Designing a minibinder against a Bacillota NUDIX hydrolase

Our starting design is a 68-residue minibinder, an N-terminal loop followed by two helices. The loop lies against strands of the target, a NUDIX hydrolase from Bacillota. The first helix continues along that surface, and the second faces a target loop and a neighboring helical stretch. Every structure and binding effect here is computed rather than measured.

The target sequence: MIQHNHSLIIIKNSAPGIKTKYLTYYDERWDCKLFPNLKTADKDNEAFIISNLSNDLGIPKKEIKCKYISSRVQEKYSVSHNENRVYNHRLYEVEFINIPKIMNENDFSIKSRHYYWMTISEMEKDDNIMKKNMEVVDFVKECEK

The starting binder: SIILLGTFDDEELLDYMEFLLDEMKEEKAKTGGKDTKKLRRLRRQYDATLEVYERDVARRAKRRKKKQ

Each step mutates the current lead, the best design so far, and is judged against it.

1. We begin with Ile2Met, in the binder's loop, where isoleucine rests against target His89. The predicted consequence for complex formation: no real difference. Methionine keeps that contact and reaches target Tyr87, so one greasy side chain seems to stand in for another.

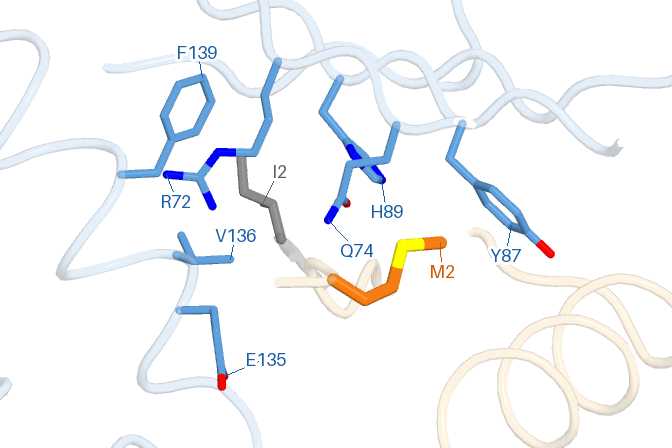
Ile2Met near target Tyr87 and His89, with the old side chain gray, the new one orange and target residues blue. Throughout, dashed lines are the polar contacts of just the one model drawn; the description keeps to bonds found in a majority of the models.

2. Ile2His puts a polar ring in place of the same isoleucine beside target His89. It renders the binder neither more nor less potent in the prediction. Histidine only grazes target Gln74 and Glu135, which suggests that the original contact contributes little.

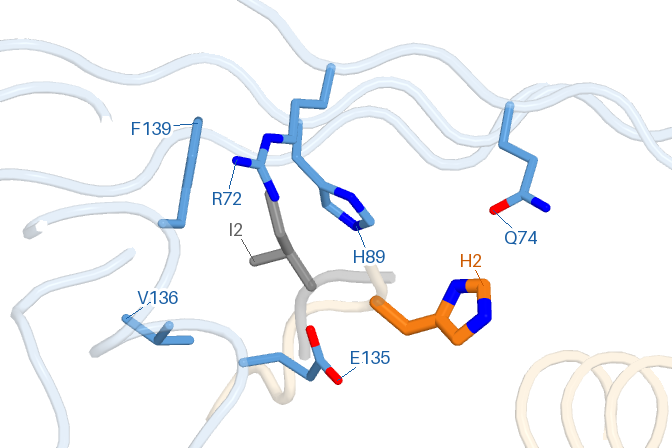
Ile2His, with target Gln74, His89 and Glu135.

3. Asp56Glu lengthens an acid on the second helix that forms a salt bridge with target Arg29. With it, the modelled binder appears to bind about as tightly. Glutamate keeps the bridge and lies against the arginine, so either length apparently serves.

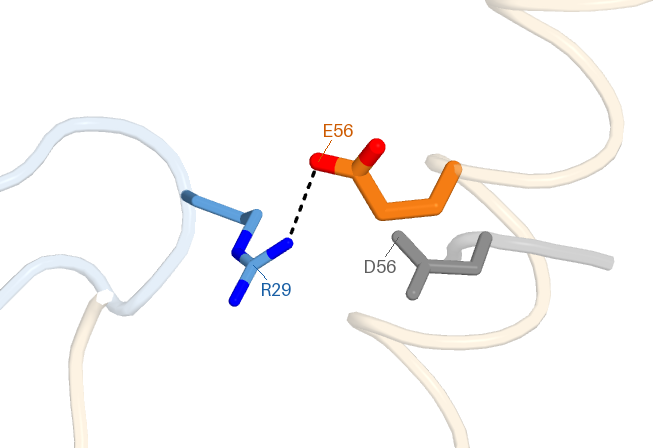
Asp56Glu beside target Arg29.

4. Next comes Ile3Thr/Glu26Lys/Asp56His. Binder Ile3 brushes target Asn133, Glu135 and Val136, while the two acids pair with target Lys76 and Arg29, respectively. The variant is predicted to be about as able to bind. Its pose differs, however: threonine hydrogen-bonds to the backbone of target Ser14, and neither lysine nor histidine has a steady partner. The tie therefore says little about those salt bridges in the original pose.

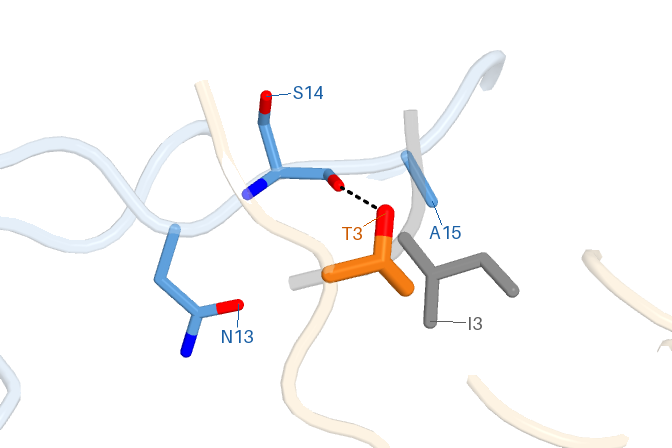
Ile3Thr near target Asn13, Ser14 and Ala15, with the old binder laid onto the new pose.

5. In Leu5Phe/Gln45Glu/Val52Glu, the binder's leucine has a backbone hydrogen bond to target Trp30, its glutamine bonds to target Glu135, and its valine sits on target Arg29 and Trp30. The computed consequence: a large loss. No reliable pose emerges. An acid facing Glu135 and another covering Trp30 are plausible liabilities, but we cannot separate the three mutations.

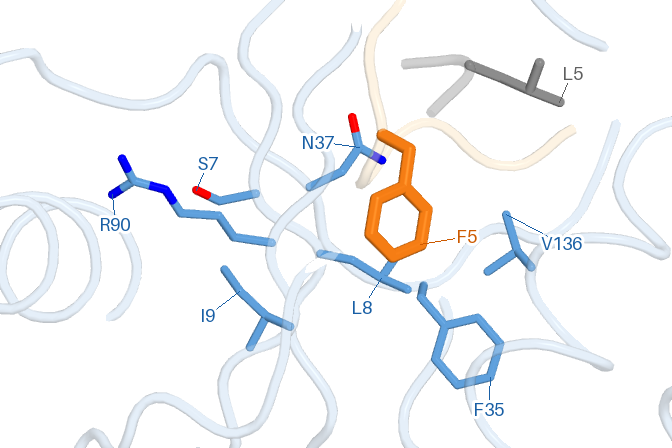
Leu5Phe near target Leu8, Asn37 and Val136, with the variant laid onto the earlier pose.

6. Now consider Ser1Arg/Leu5Asp/Leu13Pro. Binder Ser1 skims target Arg72, Gln74 and Glu135; Leu5 bonds through its backbone to target Trp30, and Leu13, in the first helix, leans on that ring. The combination renders the binder less potent in the prediction. Again the pose is uncertain. Proline may disturb the helix, and aspartate may be poorly placed near hydrophobic residues.

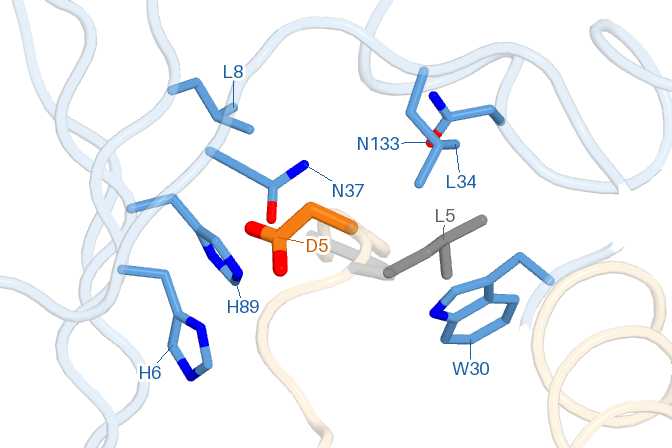
Leu5Asp, with target His6, Leu8, Trp30 and Asn37.

7. Glu12Leu/Phe19Tyr/Ala48Trp involves both helices. The glutamate touches target His4, hydrogen-bonds to His6 and pairs with Lys39; phenylalanine rests on target Lys76, and alanine on target Lys132. With these mutations, the modelled binder appears to bind about as tightly. Leucine touches both histidines without the polar bonds, tyrosine adds target Arg85, and tryptophan adds target Lys131. Extra packing may offset the lost bonds.

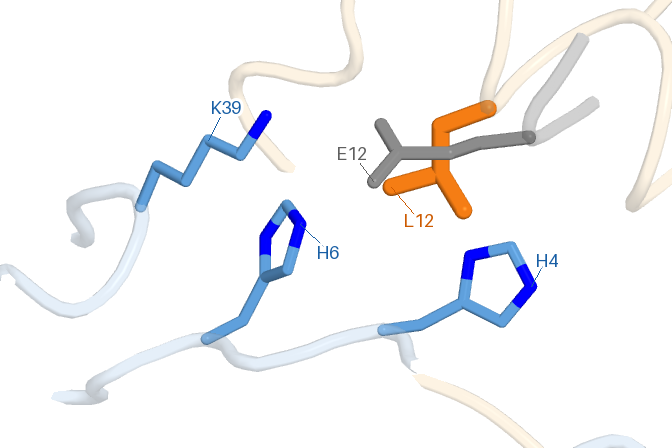
Glu12Leu among target His4, His6 and Lys39.

8. Arg59Lys alters a second-helix residue whose positive charge lies near target Arg29. The variant is expected to be just as able to bind. Lysine makes no lasting contact, so the apparent repulsion was probably minor.

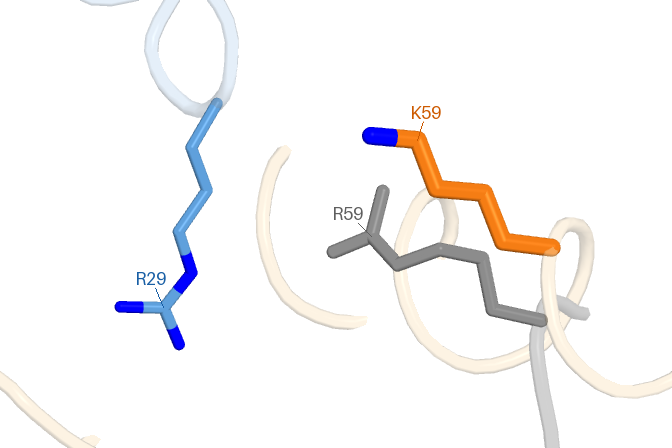
Arg59Lys near target Arg29.

9. Thr7Ser removes a methyl group in the binder's loop. Threonine hydrogen-bonds to target His6, bonds through its backbone to Asn37, and nestles against Asn37 and Leu38. The predicted consequence for complex formation: a gain. Serine keeps all those contacts, so they alone do not explain it. Nearby, binder Ile3 gains a backbone bond to target His89, and binder Gly6 switches its bond from target Asn37 to Trp30. Perhaps the smaller residue lets the loop settle differently. This becomes the current lead.

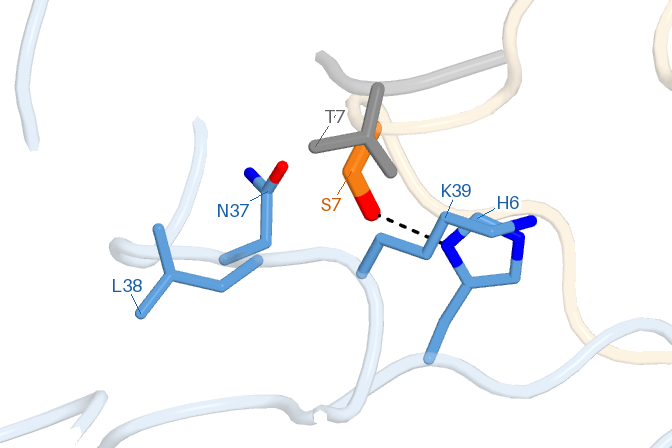
Thr7Ser, with target His6, Asn37, Leu38 and Lys39.

10. Ser7Met/Glu12Lys/Ala48Tyr replaces the serine and glutamate that both bond to target His6, the latter also to His4 and Lys39, along with the alanine on target Lys132. It renders the binder far less potent in the prediction. Methionine and lysine retain some packing but none of those bonds, while tyrosine covers target Lys131 and Lys132. Lost bonds and a positive charge near Lys39 are likely culprits, though neither is isolated.

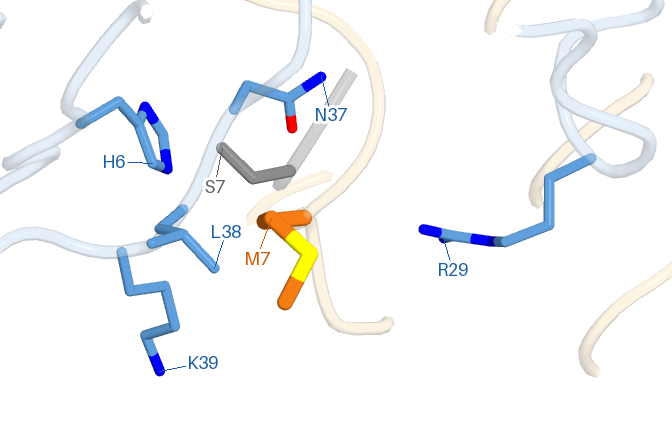
Ser7Met beside target His6, Asn37 and Leu38.

11. We try Leu5Phe alone. In the current lead, this leucine sits among target His6, Leu8, His89 and Val136. With the mutation, the modelled binder appears to bind less tightly. The ring reaches target Ser7 and Asn37 but leaves Val136, and binder Ile3 loses its backbone bond to target His89. The extra bulk may displace the loop.

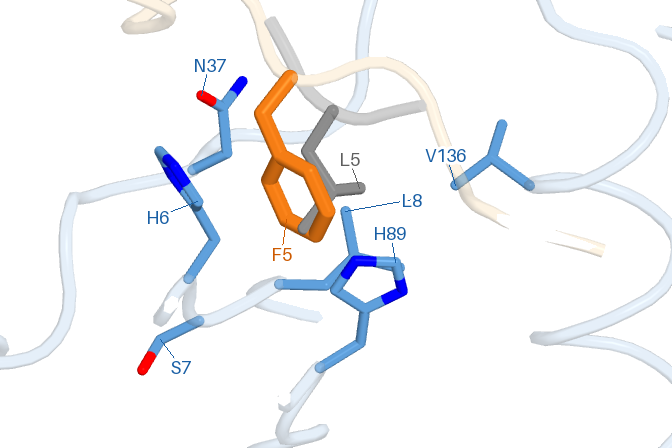
Leu5Phe among target His6, Leu8, Asn37, His89 and Val136.

12. Leu13Asp changes the first-helix leucine that leans on target Trp30. The variant is predicted to be much less able to bind. No dependable pose is found. A short, charged side chain is a poor cover for an indole ring, so this hydrophobic contact probably matters, consistent with step 6.

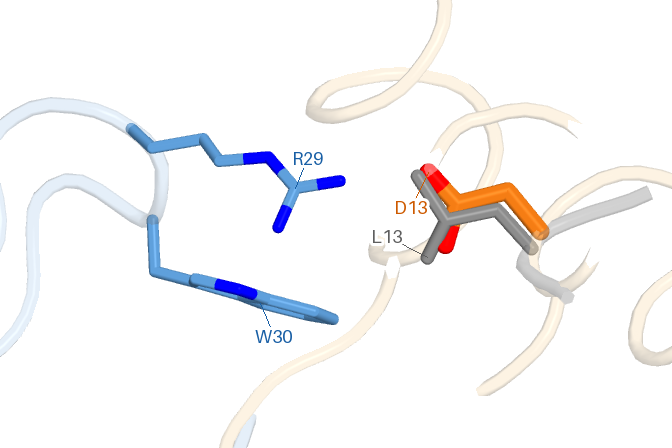
Leu13Asp near target Arg29 and Trp30, with the variant laid onto the earlier pose.

13. Asp56Gln neutralizes the binder acid that touches and pairs with target Arg29. The computed consequence: a loss. Glutamine still touches the arginine but cannot form a salt bridge. Since glutamate was tolerated, charge seems to matter in this pose; the histidine of step 4 came with a different one.

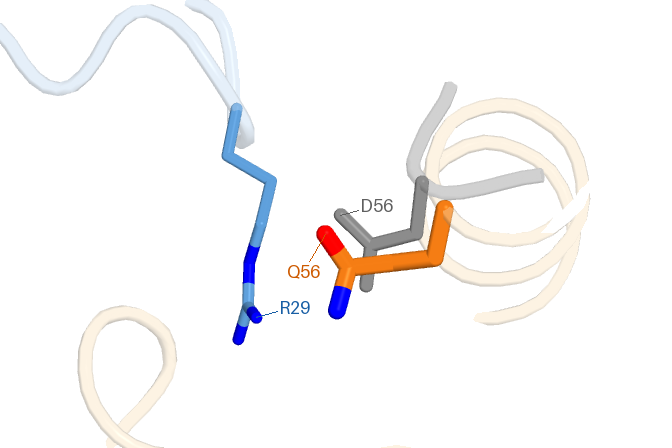
Asp56Gln beside target Arg29.

14. Ile2Phe/Leu5Pro/Phe8Gln reworks the binder's loop. Isoleucine now touches target Lys76 and Tyr87, with a backbone bond to Gln74; leucine occupies the patch around target Leu8; phenylalanine lies on target His6 and Tyr87, its backbone bonded to Arg29. The combination renders the binder more potent in the prediction. Binder Phe2 settles among target Arg72, His89, Glu135, Val136 and Phe139. Proline rests on target Trp30 and Leu34, while binder Leu4 takes over the patch at target His6, Leu8 and His89. Glutamine keeps the His6 and Arg29 contacts. The loop may fit better as a whole, but no single mutation can claim the credit. All three enter the current lead.

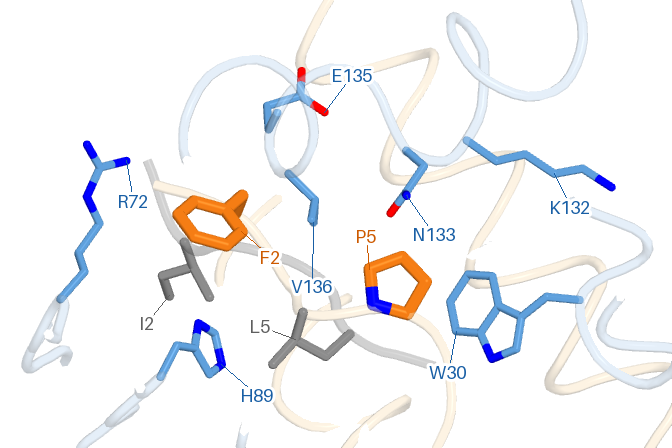
Ile2Phe and Leu5Pro, with target Trp30, Arg72, His89, Glu135 and Val136.

15. Val52Tyr enlarges the second-helix residue resting on target Arg29 and Trp30. With it, the modelled binder appears to bind far less tightly. Tyrosine keeps both contacts and even hydrogen-bonds to Arg29, but binder Gly6 loses its backbone bond to that arginine, and binder Glu51 comes near the like-charged target Asp31. The ring probably crowds a site suited to a compact hydrophobic residue.

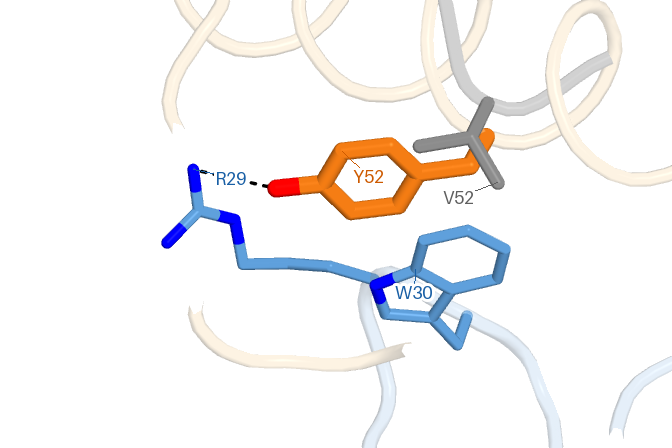
Val52Tyr against target Arg29 and Trp30.

16. Ala48Asn, a turn earlier on that helix, changes the alanine touching target Lys132. The variant is expected to be better able to bind. Asparagine keeps that contact and hydrogen-bonds to the backbone of target Lys131, which the aromatic residues tried here did not do. That bond plausibly explains the gain, although binder Glu18 also acquires a salt bridge to target Arg85. The mutation joins the current lead.

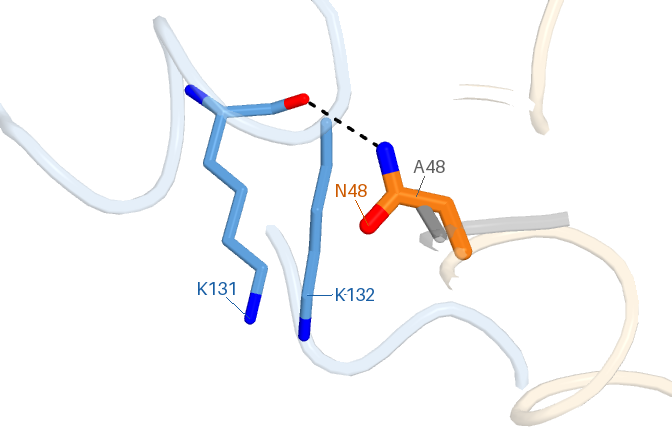
Ala48Asn beside target Lys131 and Lys132.

17. Leu4Ile moves the branch of a loop side chain lying on target His6, His89 and Val136. The predicted consequence for complex formation: essentially no difference. Isoleucine also reaches target Leu8 and Asn37, while binder Ser7 loses a hydrogen bond to Asn37. These shifts may cancel, and we keep leucine.

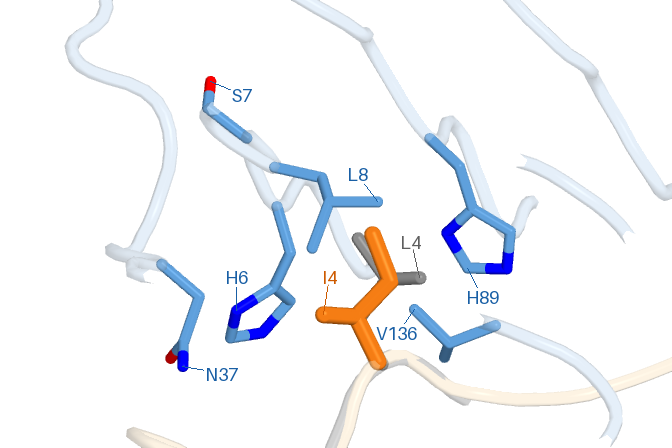
Leu4Ile among target His6, Leu8, Asn37, His89 and Val136.

18. Phe2Gln/Pro5Phe/Asn48Ala replaces the ring lodged by target His89 and Phe139, the proline on target Trp30 and Leu34, and the asparagine bonded to target Lys131. It renders the binder far less potent in the prediction. Glutamine touches only target Tyr87 and His89, and alanine forfeits the bond. Binder Phe5 takes target His6 and His89 from binder Leu4. Steps 11 and 16 suggest that positions 5 and 48 both contribute; the share of position 2 is unknown.

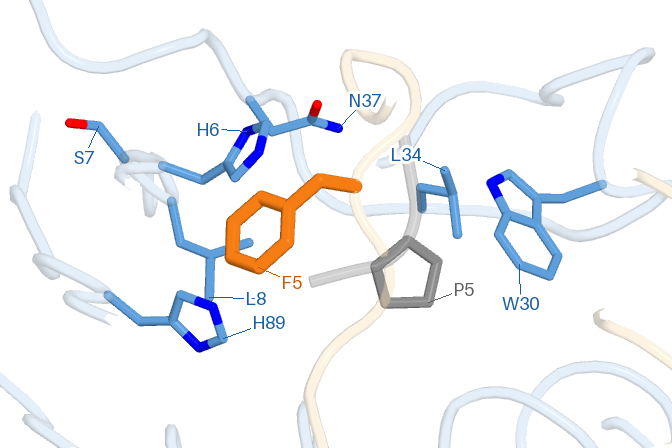
Pro5Phe near target His6, Leu8, Trp30, Asn37 and His89.

The best design is thus the lead from step 16, carrying Ile2Phe/Leu5Pro/Thr7Ser/Phe8Gln/Ala48Asn. It is predicted to bind far better than the starting design, with a confidently modelled interface.

Its sequence: SFILPGSQDDEELLDYMEFLLDEMKEEKAKTGGKDTKKLRRLRRQYDNTLEVYERDVARRAKRRKKKQ

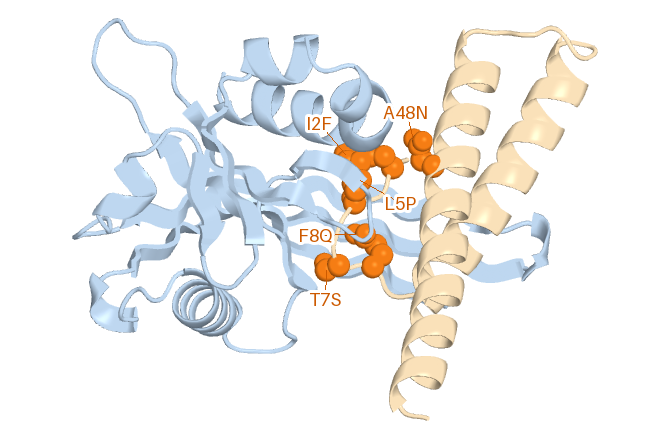
The final complex, with the target pale blue, the binder pale orange and side chains that differ from the start as orange spheres.

So what does this target want? The predictions favor a closely fitted binder loop: an aromatic at position 2 near target Phe139, an aliphatic residue at 4 on target His89 and Val136, and proline at 5 on target Trp30, bearing in mind that Phe2 and Pro5 arrived together with Gln8. At position 7 they favor a small hydroxyl residue, bonding to target His6 and Asn37.

On the helices, they favor hydrophobic cover for target Trp30 from binder Leu13 and a compact Val52, asparagine at 48 to reach the target backbone at Lys131, and an acid at 56 for target Arg29. Binder Glu12, Asp15 and Glu18 meet target Lys39 and Arg85, though their individual worth is untested. The predictions argue against phenylalanine at 5, aspartate at 13, tyrosine at 52 and a neutral amide at 56, even where the larger rings add contacts.